# Side-chain requirements of a minibinder against a Streptomyces anti-sigma factor

The target was an anti-sigma factor from Streptomyces: MSADRDRAAFIAADLPELPRGKVYQLWFNDDGSMRAAGLIGPGQGTQAMLMDGPVGRATGMGLTVEPAGGSDRPTSEPVALMDFPT

The starting design was a 72-residue minibinder: SLIDAEVRREPTRGGGPILMIPLPEPSEDVSVEDVLEVVRDGFDHMVREHGFSPDDAEAAYRRLRDQLYAAQ

Predicted structure:
Amino acid sequence: MSADRDRAAFIAADLPELPRGKVYQLWFNDDGSMRAAGLIGPGQGTQAMLMDGPVGRATGMGLTVEPAGGSDRPTSEPVALMDFPT
Amino acid sequence: SLIDAEVRREPTRGGGPILMIPLPEPSEDVSVEDVLEVVRDGFDHMVREHGFSPDDAEAAYRRLRDQLYAAQ
Repeated sequence: MSADRDRAAFIAADLPELPRGKVYQLWFNDDGSMRAAGLIGPGQGTQAMLMDGPVGRATGMGLTVEPAGGSDRPTSEPVALMDFPT
Repeated sequence: SLIDAEVRREPTRGGGPILMIPLPEPSEDVSVEDVLEVVRDGFDHMVREHGFSPDDAEAAYRRLRDQLYAAQ
């Protein structure tokens, strides 16, 4: 009874550097309801991480710029939105 | 069996390609090493199809590998 335990890895190249006090935040998109899925720490070049939490019933993912420490809901226009394949 | 996912990219502001890889959960039948094979395939895809630096991809792969083993 563990079908909801699938995870996802996020890979991105060359994410632009952010001003001090900002981070990138990942989200699972539960059909319009964004669920926090991890913060991307400072780094250069290729970023790779295991997204926090299960994919669950998410239909896609999003990436936003948020204040350091992250947010409970997106506070900025998404810099990327992606649908999962069907 | 492992899921090979193709992710549609939306335009980003100054960013490069983004790939998201669904991973099977480790279990009695799926080892962490099996999961890492899926991850490696994703990085190979990024290098081949999107011109990722092979050295950067290898470094990123190793960071993710270390995260997966640390989670055991």

The site centred on a target strand running from Arg7 to Ala12, which paired with the binder's second strand through backbone hydrogen bonds. Target Phe10, Met82 and Phe84 lay on one side of this pairing, while target Ile11, Ala48 and Leu50 met the binder's helices on the other. All structures and outcomes described here were computed, and none was measured. Residues belong to the binder unless identified as the target's.

## The second strand

The first mutant, p.Ile18Ala, shortened a side chain that rested against target Phe10 and Met82. It scored above the start and became the working design. Ala18 touched target Phe10 and Ala12, and the branched isoleucine may have fitted awkwardly so near the paired backbones.

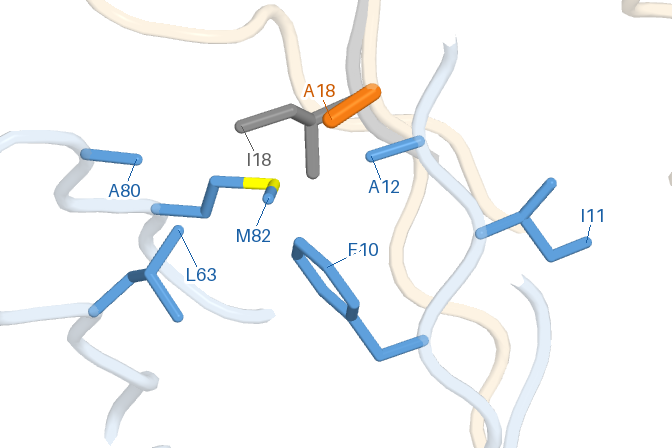
The p.Ile18Ala replacement beside target Phe10, Ala12 and Met82, with the old side chain gray, the new one orange and target residues blue. Each close-up shows one of several predicted models, with close polar atoms joined by dashes; some don't hold up in repeat predictions, and the text doesn't count them.

In p.Met20Glu, an acid replaced a methionine lying against target Ala8, Met61 and Phe84. Predicted affinity was far lower. The binder could not be placed reliably, probably because this nonpolar patch could not compensate a buried charge.

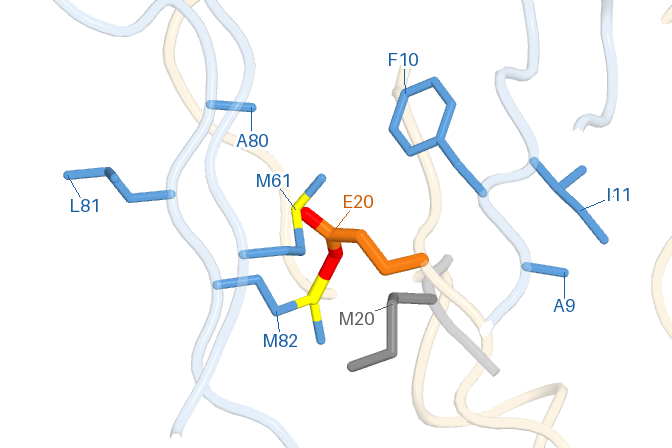
The p.Met20Glu replacement near target Phe10, Met61 and Met82.

The mutant p.Ala18Met + p.Ile21Met altered the alanine beside target Phe10 and Ala12 and an isoleucine that contacted target Ile11 and bonded to the backbone of target Ala9. The predicted effect was neutral, and neither replacement was kept. Met18 additionally reached target Ala80 and Met82, while Met21 preserved the old contacts, suggesting that extra contact alone was no advantage.

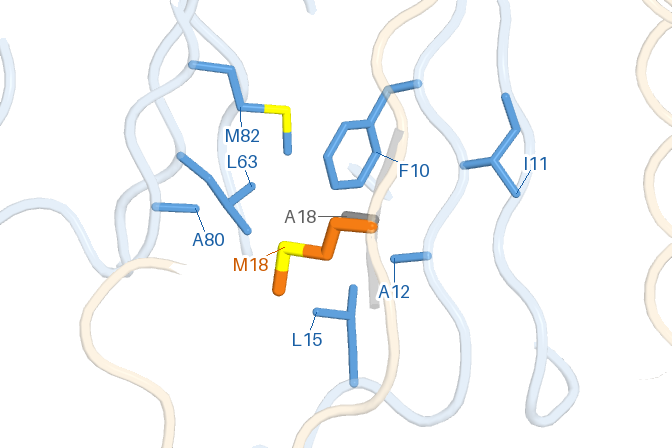
Position 18 in p.Ala18Met, with target Phe10, Ala12, Ala80 and Met82.

## The first strand and the approach to the second

Glu10, on the first strand, had no persistent contact with the target. With p.Glu10Phe the modelled interaction became stronger, and the replacement was carried forward. The binder shifted, its new ring settled against target Phe10, Met61, Ala80 and Met82, and Arg13 gained a backbone hydrogen bond with target Val79. Covering this hydrophobic surface probably supplied the gain.

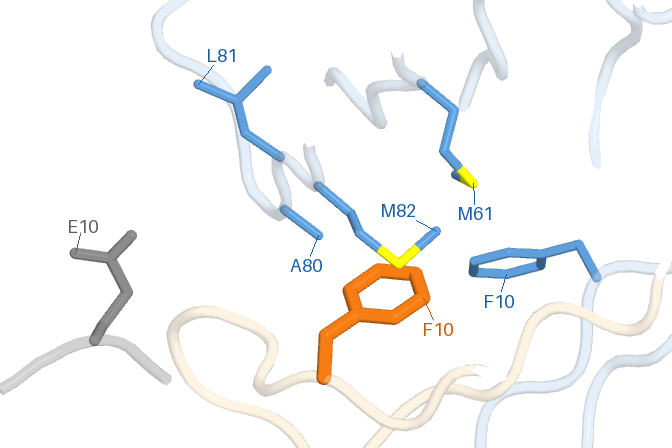
The p.Glu10Phe replacement among target Phe10, Met61, Ala80 and Met82, with the old binder superposed on the new pose.

Next to it, p.Pro11Arg changed a proline that only grazed target Val79 and Ala80. This mutant was a far poorer predicted binder than the working design. Arg11 hardly reached target Ala80, and the salt bridge between Glu25 and target Arg7 disappeared. Proline may have mattered by restraining the binder's backbone.

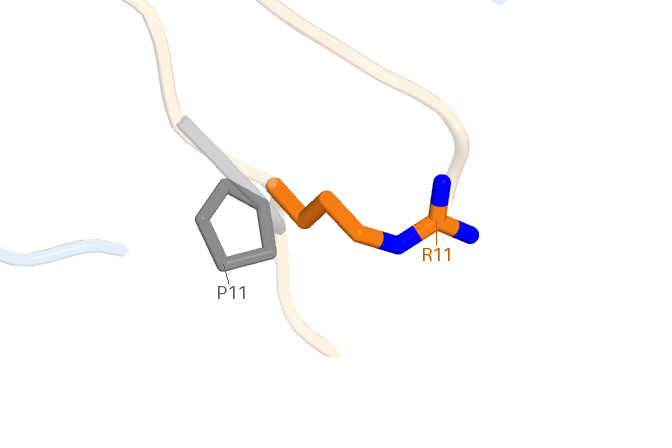
The old and new side chains of p.Pro11Arg.

The replacement p.Gly16Phe added a ring to a second-strand glycine whose backbone bonded to target Ala13. Its predicted effect was negative. Phe16 contacted target Ala12, Asp14, Leu15, Pro16 and Leu63 but lacked that hydrogen bond, so the ring may have disturbed the end of the strand pairing.

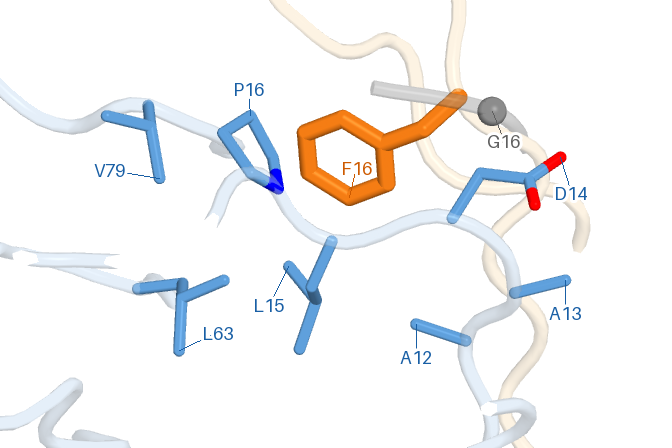
The p.Gly16Phe replacement alongside target Ala12 to Pro16 and Leu63.

In p.Arg13Asn + p.Ala60Gly, the loop arginine had bonded to the backbone of target Pro78 and Val79, and the second-helix alanine had touched target Ile11. The pair scored below the working design. Asn13 merely brushed target Pro16, and Gly60 target Ala48. Lost loop bonds or a more flexible helix could each have been responsible.

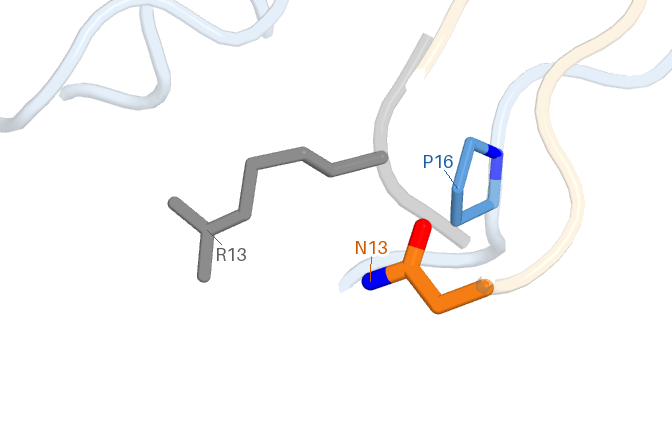
The p.Arg13Asn replacement near target Pro16, with the old binder overlaid on the new pose.

## The helices, the loop and the strand pairing

The mutant p.Leu23Trp + p.Leu64Gln changed two leucines adjoining target Ala9. Leu23, on the second strand, also bonded to the backbone of target Asp6 and Arg7, while helical Leu64 met target Ile11, Ala48 and Met49. The modelled interaction became much weaker. No dependable binding arrangement emerged, perhaps because tryptophan crowded the strand or glutamine put an amide among nonpolar groups.

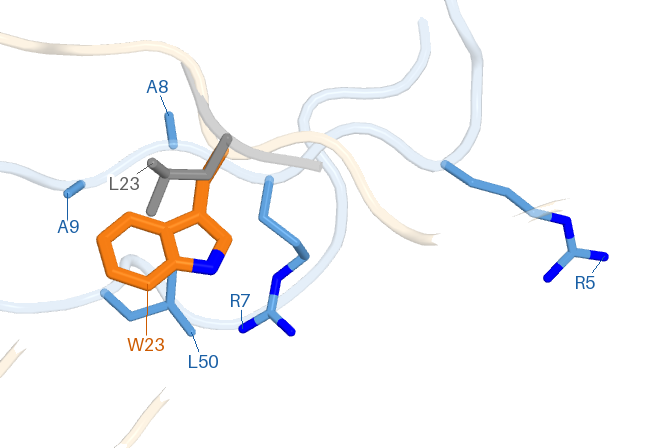
Position 23 in p.Leu23Trp, with target Arg7, Ala9 and Leu50.

Gly14, in the loop, lay just within reach of target Asp14 and Pro16. Predicted affinity was lower with p.Gly14Leu. Leucine found target Leu15 and Val79, but Thr12 lost its own contact with target Leu15, and the loop may have needed glycine's conformational freedom.

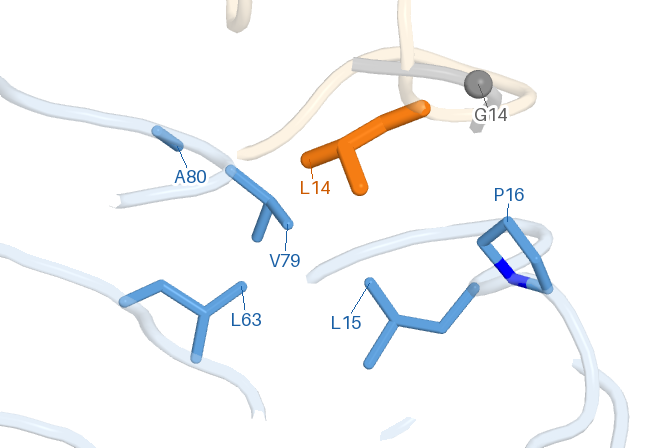
The p.Gly14Leu replacement beside target Leu15, Pro16 and Val79.

In the working design, Met20 spanned target Met1, Ala8, Met61, Met82 and Phe84. The replacement p.Met20Val gave a poorer predicted binder. Valine retained only target Met61 and Met82 and was probably too short to fill the patch.

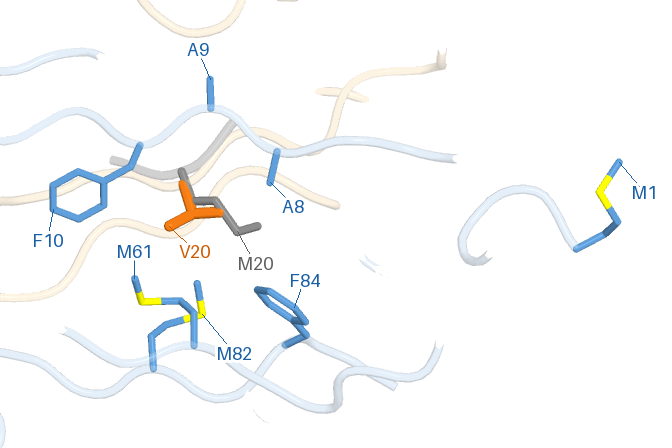
The p.Met20Val replacement among target Ala8, Met61, Met82 and Phe84.

In p.Leu19Phe + p.Arg63Met, the strand leucine had met target Ile11 through both backbone and side chain, while the second-helix arginine had bonded to the backbone of target Thr46 and touched target Ala48. The predicted effect was strongly positive, and both replacements entered the working design. Phe19 kept only the backbone bond, Met63 lay against target Thr46 and Ala48, and Met46 and Phe52 gained contact with target Ile11 as Ala60 and Leu64 lost it. The binder may have settled more favorably over this face, although this comparison could not separate the two replacements.

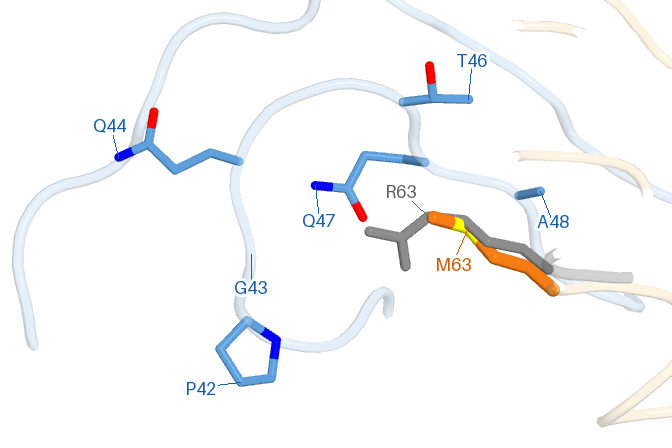
Position 63 in p.Arg63Met, with target Thr46, Gln47 and Ala48.

The mutant p.Leu23Gly + p.Leu68Ala trimmed a strand leucine resting on target Arg7 and a second-helix leucine resting on target Leu50. It scored below the new working design. Gly23 kept its backbone bonds to target Asp6 and Arg7, but Ala68 scarcely reached target Leu50. Reduced side-chain packing at either position was a plausible cause.

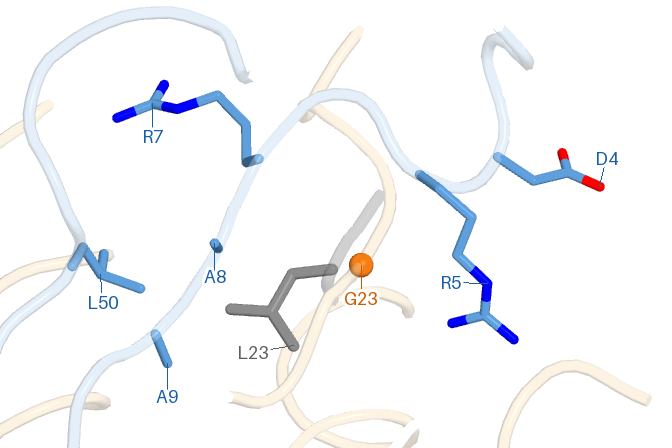
The p.Leu23Gly replacement near target Arg7, Ala9 and Leu50.

With p.Phe19Leu, leucine returned to the position bonded to the backbone of target Ile11, while Met63 remained. Predicted affinity was lower, so Phe19 contributed in its own right and was retained. Direct contacts did not explain this, since leucine regained side-chain contact with target Ile11. Met46 lost its contact there, hinting that the ring helped position the first helix.

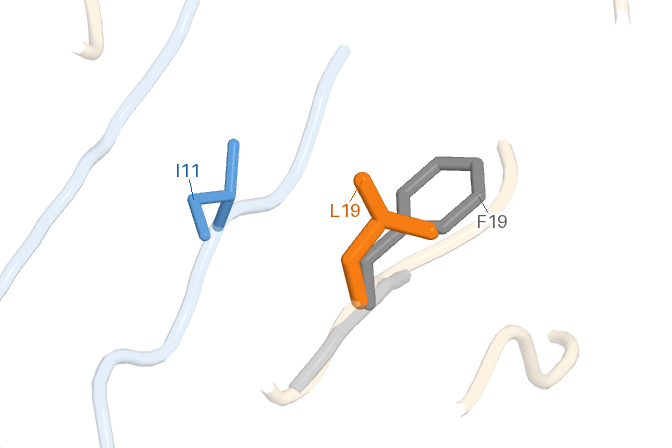
The p.Phe19Leu replacement next to target Ile11.

## The patch around target Met61 and Met82

The mutant p.Glu6Asp + p.Phe10Leu altered a loop acid that skimmed target Ser2 and Arg5 and the ring covering target Phe10, Met61, Ala80 and Met82. It scored about level with the working design and was not adopted. Asp6 remained peripheral, and Leu10 still covered target Met61, Ala80 and Met82, suggesting that aromaticity was dispensable.

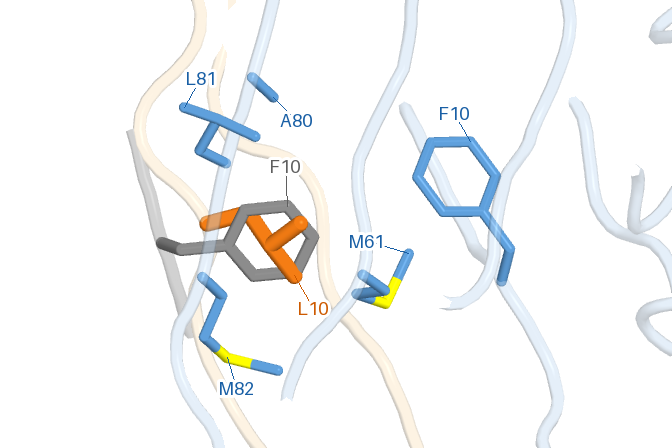
Position 10 in p.Phe10Leu, with target Phe10, Met61, Ala80 and Met82.

In p.Phe19Asp + p.Met20Arg, charged residues replaced the phenylalanine paired with target Ile11 and the methionine reaching target Met61, Met82 and Phe84. The predicted effect was strongly negative. No reliable placement was obtained, as with p.Met20Glu, and burial of either charge could have been the cause.

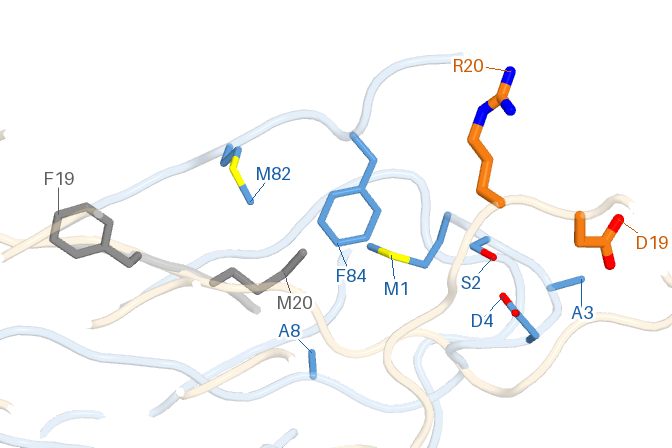
The mutant p.Phe19Asp + p.Met20Arg superposed on the earlier design's pose, near target Met1, Ala8, Met82 and Phe84.

The replacement p.Phe10Asp exchanged the ring over target Phe10, Met61, Ala80 and Met82 for a short acid. The modelled interaction became weaker. Asp10 made only glancing contact with target Val79 and, like the original glutamate, apparently left the hydrophobic surface uncovered.

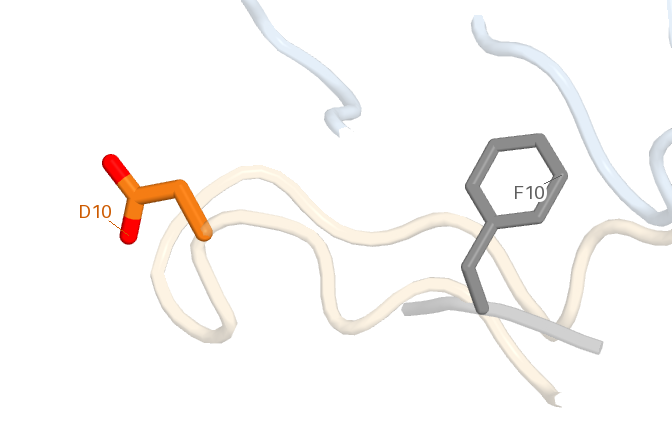
The p.Phe10Asp replacement, with the old binder overlaid on the new pose.

The mutant p.Met20Ile + p.Leu68Trp changed the methionine in the same patch and the leucine against target Leu50. Predicted affinity was essentially unchanged, and the working design stood. Ile20 contacted target Phe10, Met61 and Met82, and Trp68 stayed on target Leu50. Isoleucine may have supplied bulk that valine lacked, although opposing effects of the two replacements could not be excluded.

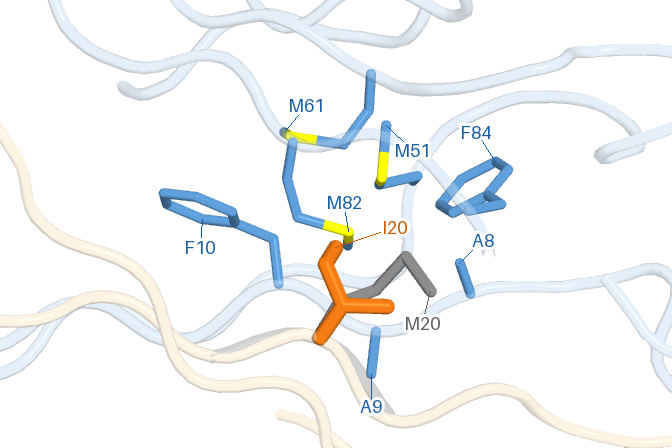
Position 20 in p.Met20Ile, with target Phe10, Met61 and Met82.

## The interface as a whole

The best design, p.Glu10Phe + p.Ile18Ala + p.Leu19Phe + p.Arg63Met, scored far above the start and had a confidently predicted interface: SLIDAEVRRFPTRGGGPAFMIPLPEPSEDVSVEDVLEVVRDGFDHMVREHGFSPDDAEAAYRMLRDQLYAAQ

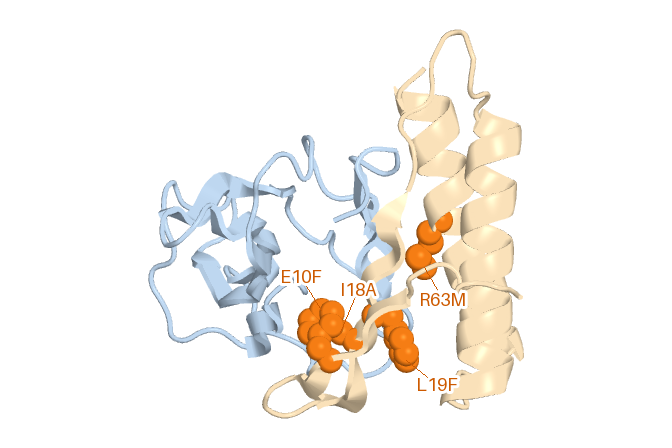
The final complex, with the target pale blue, the binder pale orange and side chains differing from the start as orange spheres.

The predictions favored a binder that paired its second strand with the target through the backbones of residues 19, 21 and 23 and covered the nonpolar surfaces on both sides. Around target Met61 and Met82, they favored sizeable hydrophobic residues, Phe10 and Met20, with Leu10 and Ile20 tolerated in double mutants. Alanine sufficed at nearby position 18. On the face bearing target Ile11, Ala48 and Leu50, they preferred phenylalanine to leucine at 19, in a design that also carried Met63 and leucines at 23, 64 and 68, none of which was varied alone.

Between the strands, the predictions favored keeping Pro11, Gly14, Gly16 and, less certainly, Arg13. They disfavored acids at 10, charge or a short valine at 20, and bulky replacements for those glycines, even when the added bulk reached more of the target.